# A nanobody against a Caudoviricetes portal protein

The target is the portal protein of an unclassified Caudoviricetes virus, possibly a single domain of it: MANNLLDCVKQVYSNMSTPLNIYRAKVLSTSPIKCECLHNRKLVLSGNIIDVPKHIESISEGDTIYLMPYDDGQRYFMLGILGG

Our starting nanobody, numbered sequentially along its chain: QVQLQESGGGLVQAGGSLRLSCAASERTSNLPVMGWFRQGPGKEREFAAAIGSSRGSTYYADSVKGRFTISRDNDKNTVYLQMNSLKPDDTAVYYCAASLLFLPASSFTPENFDYWGQGTQVTVSS

Predicted starting complex, target first:
Amino acid sequence: MANNLLDCVKQVYSNMSTPLNIYRAKVLSTSPIKCECLHNRKLVLSGNIIDVPKHIESISEGDTIYLMPYDDGQRYFMLGILGG
Amino acid sequence: QVQLQESGGGLVQAGGSLRLSCAASERTSNLPVMGWFRQGPGKEREFAAAIGSSRGSTYYADSVKGRFTISRDNDKNTVYLQMNSLKPDDTAVYYCAASLLFLPASSFTPENFDYWGQGTQVTVSS
Repeated sequence: MANNLLDCVKQVYSNMSTPLNIYRAKVLSTSPIKCECLHNRKLVLSGNIIDVPKHIESISEGDTIYLMPYDDGQRYFMLGILGG
Repeated sequence: QVQLQESGGGLVQAGGSLRLSCAASERTSNLPVMGWFRQGPGKEREFAAAIGSSRGSTYYADSVKGRFTISRDNDKNTVYLQMNSLKPDDTAVYYCAASLLFLPASSFTPENFDYWGQGTQVTVSS
């Protein structure tokens, strides 16, 4: 084993393939939920791949929501709704 | 800006193999999705294969599944498309593409990719 703390840190850093990304999206519909990514408005995500935590009680058309992609973009976790 | 440079295209007999390479100007681990599209004569550009950066998940169009293999070498910032058992219908210009966003597999369409290579011609003769 050639590793010391520096080598361990380098290995962890190199295994991070993508920085944590938070996507903003605009809600297009709510039954079923659909939203469009504000960075790429052609990217429309449906609610069957969006995990909505229980504390988010209602979502309205036009809301801005924050999503975190996981599983190489096959699923998304909803972090919250932009307040206002 | 991400620059993508393809190589490895050419003329090959049916049943043969080619390996395409796509070198990226950014680390490939920082590009959420990289992949290959192709455009045959008189046809629209269509998805062929993609690879995700987080888990390295691979995705293939049905028309190439089992014959093509996409892979990534992060040390060389390069994505490869190994094409085996080539058929005349595989004749196309092959484009490397990259997305700045993770995409669900249903969204592997040209409008969801931000950067494109120049294309490399693959011609499969009978």

Every structure and outcome here comes from computation, not from experiment.

## CDR2 and CDR3

In round 1, per the model, R55->K/L101->R/A105->Y/S107->Y probably boosts affinity for the target. The clearest difference is at CDR3 position 107. Serine only grazed the target's L43 and V44, whereas tyrosine rests against L43 and hydrogen bonds to the V44 backbone.

The other mutations largely preserve what was there. In CDR2, K55 keeps the salt bridge to target D71 and the backbone hydrogen bond to D72, and adds packing against D71. In CDR3, R101 still lies against target Y23 and H39, and Y105 retains the backbone bond to target Q74. Position 107 is a tempting explanation, but the mutations arrive together, so they share the credit. This variant becomes our working design.

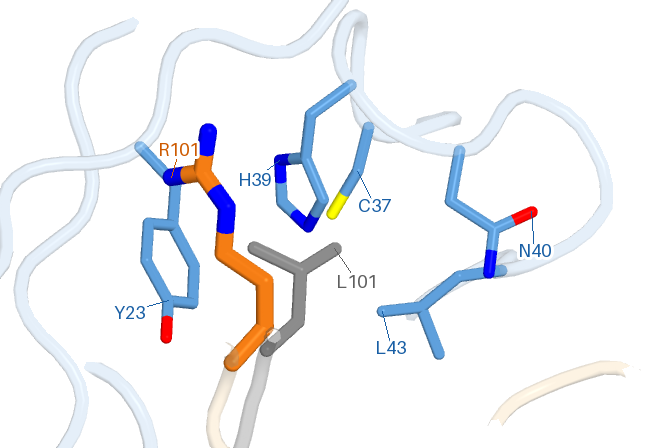
L101->R is shown near target Y23, H39 and L43, with the old side chain gray, the new one orange and target residues blue. Here and below, any dashes link polar atoms that lie close in one sampled model; the text follows the consensus of the predictions, so the two can differ.

For round 2, the predicted affinity following S54->N/S57->H/F102->M/P104->L decreases sharply from that of the working design. The model cannot place this variant reliably, so we can only ask what was disturbed. Binder S54 and S57 both gripped target D72. Binder F102 nestled among target N21, P69, D72 and G73, while P104 covered the hydrophobic L43, L45 and Y76. Both loops change at once, and we cannot tell which matters more.

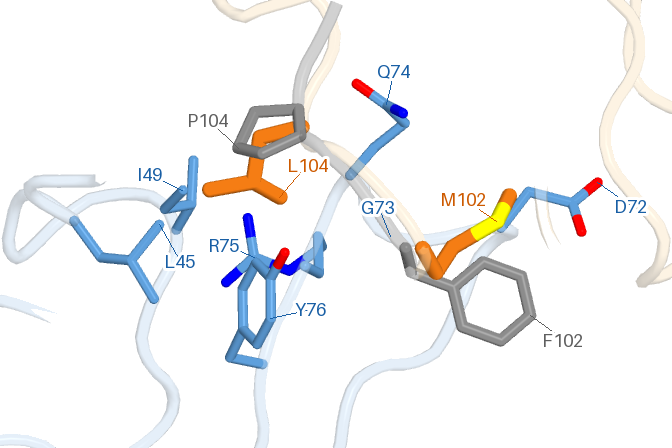
F102->M/P104->L is laid onto the earlier design's pose, near target L45, D72, G73 and Y76.

## CDR3 beside target L43 and Y23

Round 3 tries Y107->Q. Put simply, the binder is expected to stick less tightly. Yet glutamine still touches target L43 and still hydrogen bonds to the V44 backbone. Elsewhere, binder S53 loses its bond to target D72, and L103 replaces P104 against target L43. The likely lesson is that a flexible, polar side chain covers a leucine less well than a broad aromatic ring does. We keep tyrosine.

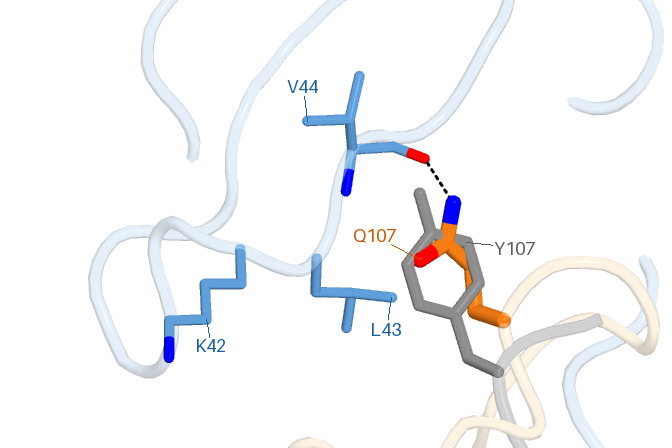
Y107->Q is shown beside target K42, L43 and V44.

In round 4, R101->Y produces tighter predicted binding than the working design. Both side chains lie against target Y23 and H39, and a little packing is actually lost elsewhere, so the contacts alone don't explain the gain. Chemistry offers a suggestion: these partners are both aromatic, and a rigid ring may fit against them better than a long, charged arginine. Y101 joins the working design.

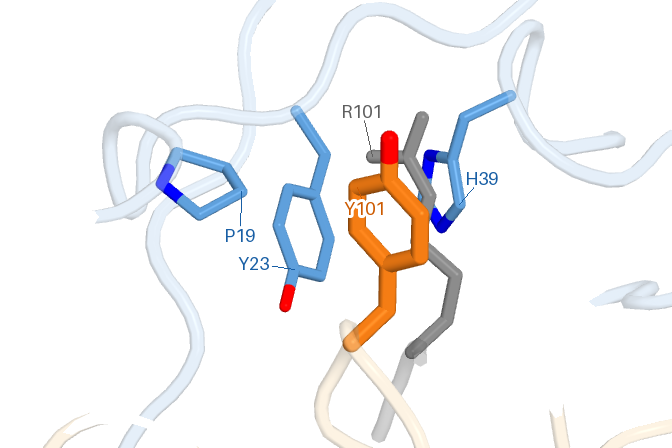
R101->Y is shown with target P19, Y23 and H39.

## Target D72 and the patch around L43

Round 5 brings G52->Q/Y107->F. The predicted outcome is a large loss of affinity, with no dependable pose for the complex. Binder G52 sat just at the edge of target D72, where a glutamine may find no room. Phenylalanine at 107 removes the hydroxyl from the side chain that bonded to target V44. This round alone cannot separate those effects, and neither mutation is kept.

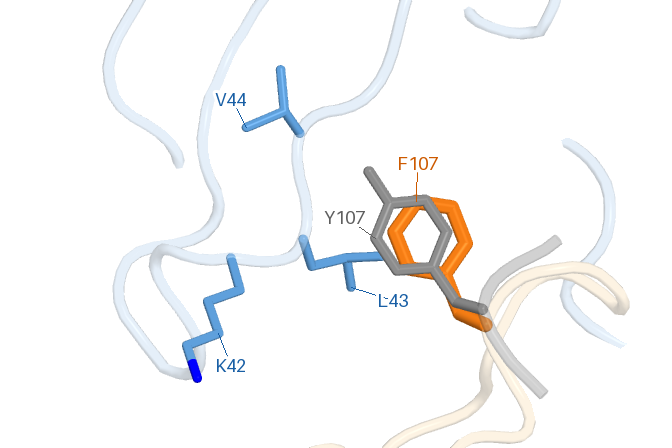
Y107->F is shown near target K42, L43 and V44.

The S57->A/L100->G variant of round 6 shows reduced binding in the model. Binder S57 held target D72 through its backbone, through a side-chain hydrogen bond and through packing. Alanine retains only the backbone bond. Position 100, in CDR3, makes no lasting target contact before or after, although glycine could loosen the loop. Losing a hydroxyl beside an aspartate is a plausible cost, but not an isolated one. Both original residues stay.

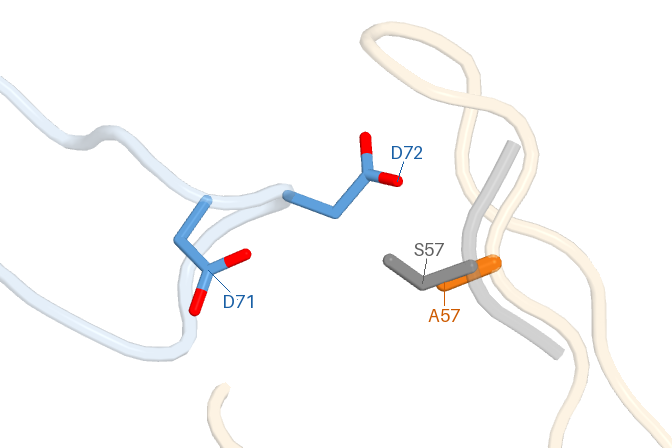
S57->A is shown beside target D71 and D72.

In round 7, according to the model, Y107->F alone probably leaves affinity about the same. The hydrogen bond to target V44 disappears, the ring still rests on L43, and some packing is gained elsewhere. Compare that with glutamine, which kept the bond and fared worse: the ring seems to be what counts. This also points to G52->Q as the main trouble in round 5. With nothing gained, the working design retains Y107.

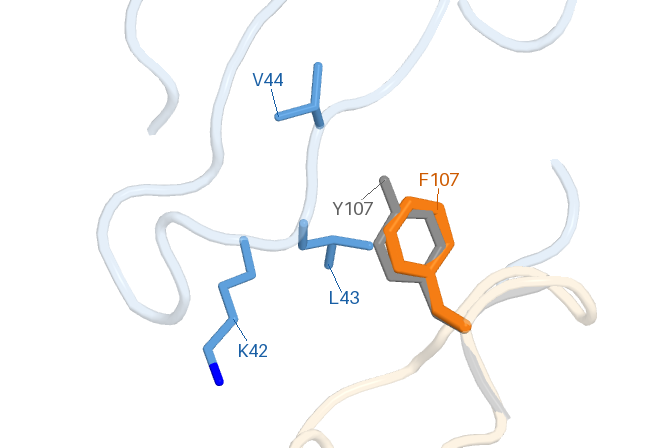
Y107->F on its own is shown with target K42, L43 and V44.

## Binder position 54 and the CDR3 side chains

For round 8, the computed affinity following S54->F/Y101->L/Y105->A/Y107->G falls far below that of the working design. Binder F54 keeps its backbone bond to target D72 and reaches over to T18. L101 still meets target Y23 and H39, and A105 still bonds to target Q74, but G107 hardly reaches target L43. Stripping the rings from 101 and 107 probably contributes, given the earlier single mutations at those positions.

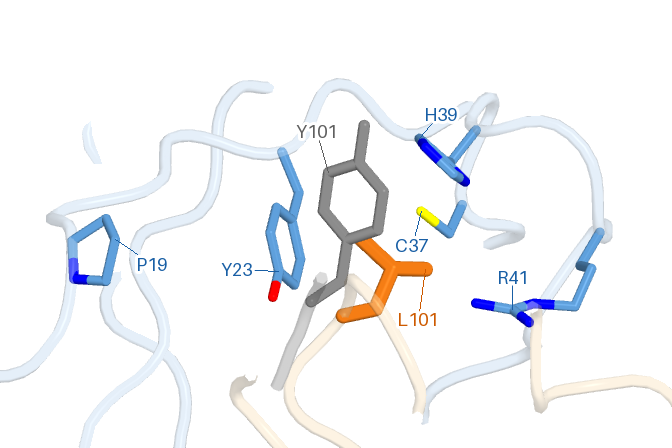
Y101->L is shown near target P19, Y23, H39 and R41.

Round 9 introduces S54->M/L103->M, which is predicted to make the binder stick more tightly. Serine at 54 offered only a backbone bond to target D72. Methionine keeps that and lays its side chain across target P69, Y70 and D72. At 103, methionine preserves the backbone bond to target Q74 and packs against L43, while binder P104 trades contact with L43 for contact with Y76.

Methionine is hydrophobic and flexible, so it may adapt well to these surfaces. We can't divide the credit, and both mutations enter the working design.

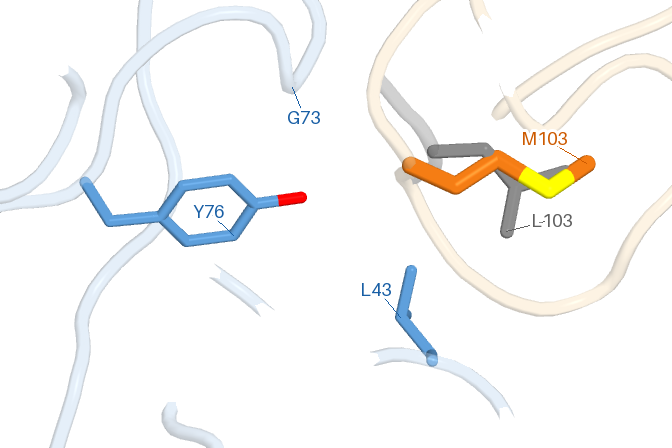
L103->M is shown with target L43, G73 and Y76.

In round 10, P104->A/Y105->H produces much looser predicted binding than the working design. On paper, there are additions: binder A104 makes a backbone hydrogen bond with target G73, and H105 adds a further bond to target Q74. But the proline's packing against target L45 and Y76 is gone. New polar contacts apparently fail to replace that hydrophobic fit, and perhaps the rigidity proline gives the loop, although losing Y105 may also matter.

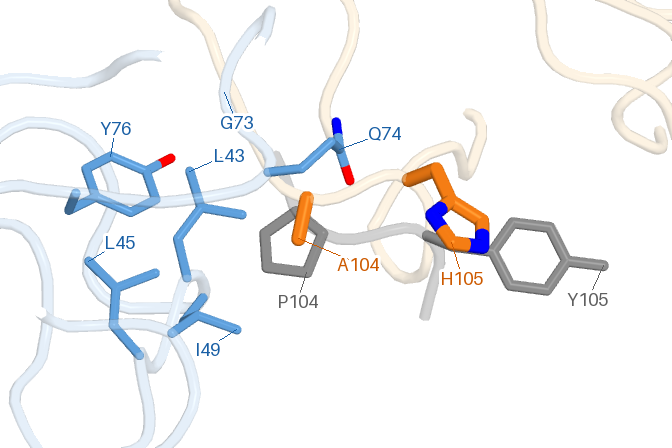
P104->A/Y105->H is shown near target L45, G73, Q74 and Y76.

## The target's D72 loop and aromatic residues

Round 11 pairs S57->E/Y101->L, and the predicted outcome is a steep loss of affinity. Binder E57 still touches target D72 and keeps the backbone bond, but it gives up serine's side-chain bond and brings an acid toward an acid. L101 contacts target Y23, H39 and now R41, without an aromatic face to offer. Hydrogen bonds from binder Y59 to target Q74 and from binder N112 to target N40 also vanish. Either mutation could be responsible.

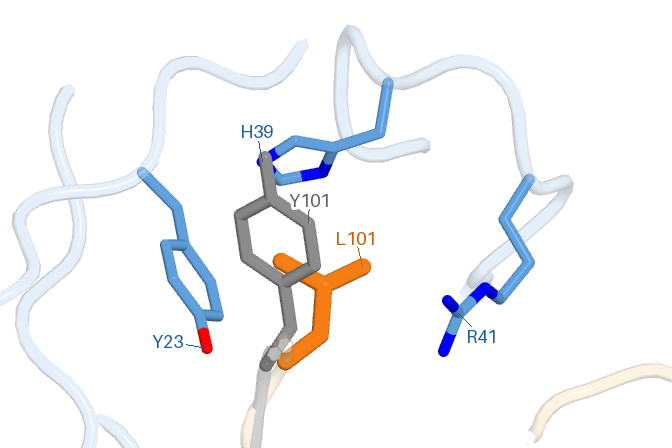
Y101->L is shown beside target Y23, H39 and R41.

The F102->I/P104->L variant of round 12 shows greatly reduced binding in the model, which finds no convincing way to dock it. Binder F102 had filled the space by target N21, P69, D72 and G73, and P104 had covered target L45 and Y76. Both replacements are hydrophobic, as were those at these positions in round 2. That suggests shape or backbone geometry matters for at least one of the pair.

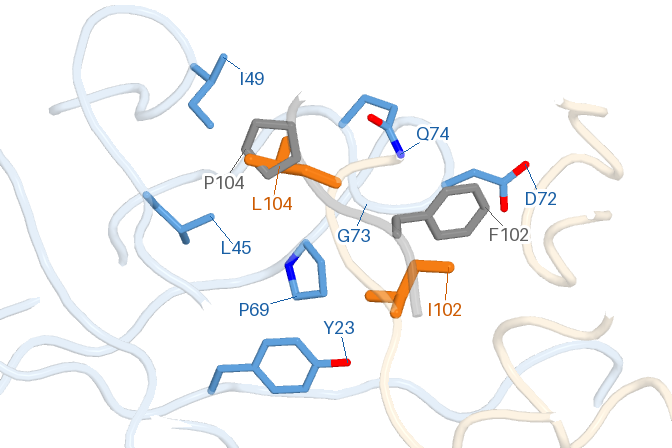
F102->I/P104->L is shown near target Y23, L45, P69 and G73.

In round 13, the model says Y101->P probably lowers affinity. Tyrosine spanned target Y23 and H39, whereas proline touches only H39. The shorter reach is the simplest explanation, though proline also constrains the backbone. Y101 stays.

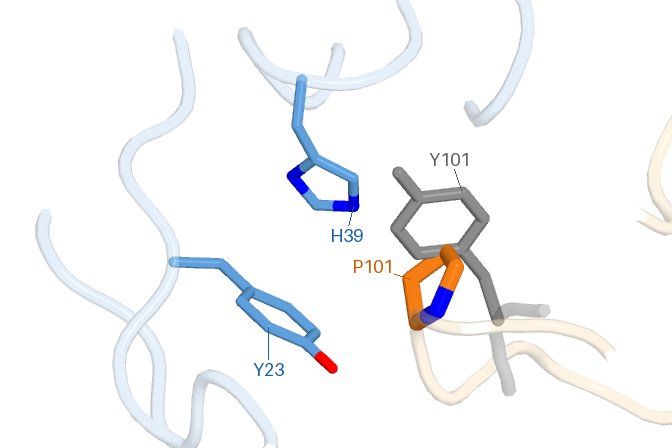
Y101->P is shown with target Y23 and H39.

## Around target L43, Q74 and G73

For round 14, predicted affinity following M54->F/Y101->L/M103->L/Y107->V drops heavily relative to the working design. Binder F54 turns to target M16 and abandons methionine's packing on P69, Y70 and D72. V107 scarcely meets target L43 and loses the bond to V44. The leucines at 101 and 103 keep their predecessors' partners. The lost coverage at 54 and 107 is suspect, as is the missing ring at 101, but none is tested alone here.

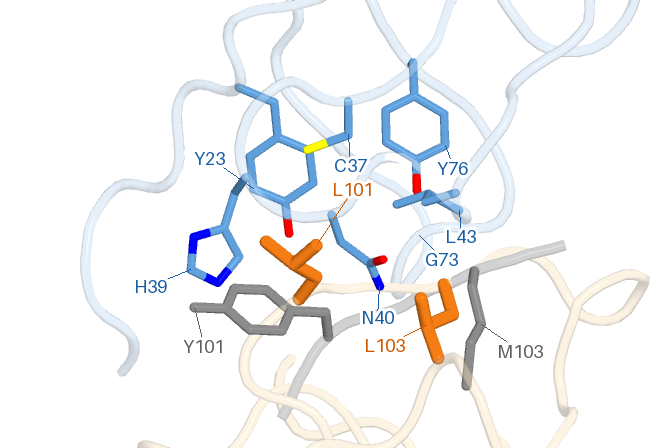
M103->L/Y101->L is shown near target Y23, H39, L43 and Y76.

Round 15 applies G52->E/Y59->V/Y105->R/Y107->F, and we expect this binder to stick far less tightly. Binder E52 gains a hydrogen bond to target Q74 but presses its negative charge against D72, and binder S53 and G56 lose their backbone bonds to that aspartate. V59 gives up tyrosine's packing and hydrogen bond with Q74. R105 keeps its backbone bond to Q74 and adds packing there, while F107 stays on target L43 without bonding to V44.

Since F107 was tolerated earlier, suspicion falls on the others, especially the crowding and repulsion at 52.

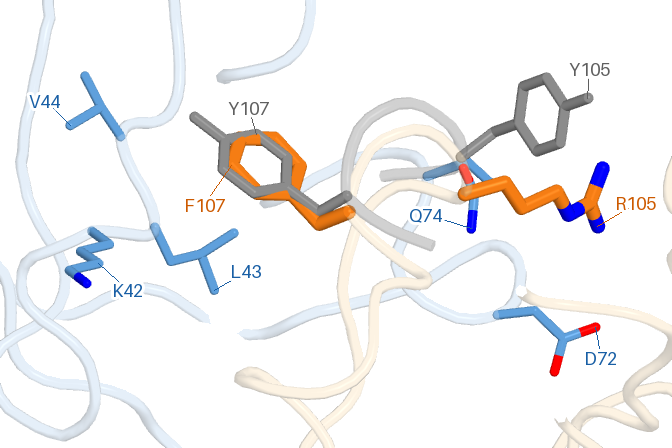
Y107->F/Y105->R is shown near target L43, V44, D72 and Q74.

In round 16, F102->E produces looser predicted binding than the working design. Glutamate keeps the backbone bond to target Y23, packs against Y23, P69 and G73, and even hydrogen bonds to the G73 backbone. However, it loses the ring's packing on N21 and D72 and places a negative charge near D72. Repulsion and the cost of burying a charge probably outweigh the new bond, so F102 stays.

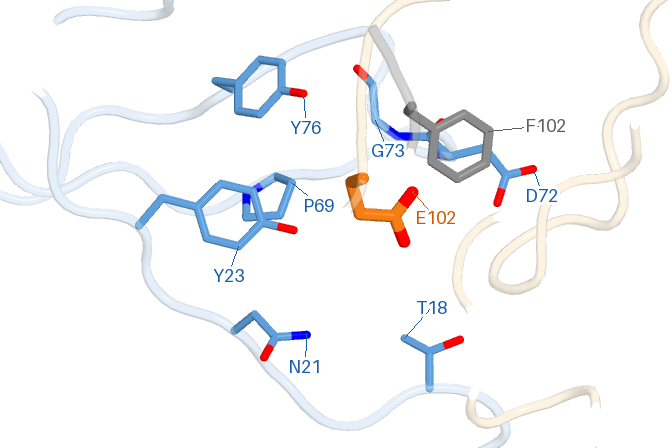
F102->E is shown near target N21, Y23, P69, D72 and G73.

## What this target wants

The best design overall comes from round 9 and carries S54->M/R55->K/L101->Y/L103->M/A105->Y/S107->Y relative to the start. It is predicted to bind far better than the starting nanobody, with a confidently modelled interface.

Its sequence is: QVQLQESGGGLVQAGGSLRLSCAASERTSNLPVMGWFRQGPGKEREFAAAIGSMKGSTYYADSVKGRFTISRDNDKNTVYLQMNSLKPDDTAVYYCAASLYFMPYSYFTPENFDYWGQGTQVTVSS

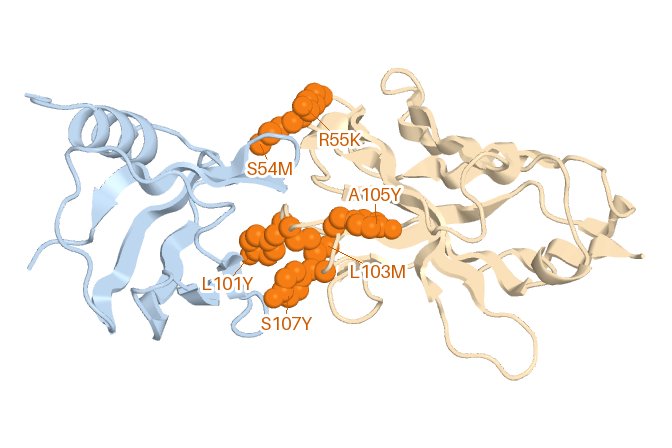
The whole final complex is shown with the target pale blue, the binder pale orange and side chains that differ from the start as orange spheres.

In CDR2, the predictions favor wrapping target D72 in backbone hydrogen bonds from binder positions 53 to 57. They favor glycine at 52, a small hydroxyl at 57, a positive charge at 55 facing target D71, and tyrosine at 59 against target Q74. Methionine at 54 suits target P69 and Y70. These preferences all rest on contacts and combined mutations.

In CDR3, single mutations support aromatic rings at 101 against target Y23 and H39, at 102 beside target P69 and G73, and at 107 on target L43, where the hydroxyl appears optional. Less directly, the predictions favor methionine at 103 against L43 and proline at 104 over target L45 and Y76. Position 105 holds target Q74 through its backbone with every side chain tried.

What the predictions discourage is acidic side chains near target D72, bulk at binder position 52, and trading well-fitted rings for small or polar side chains, even ones that add a hydrogen bond.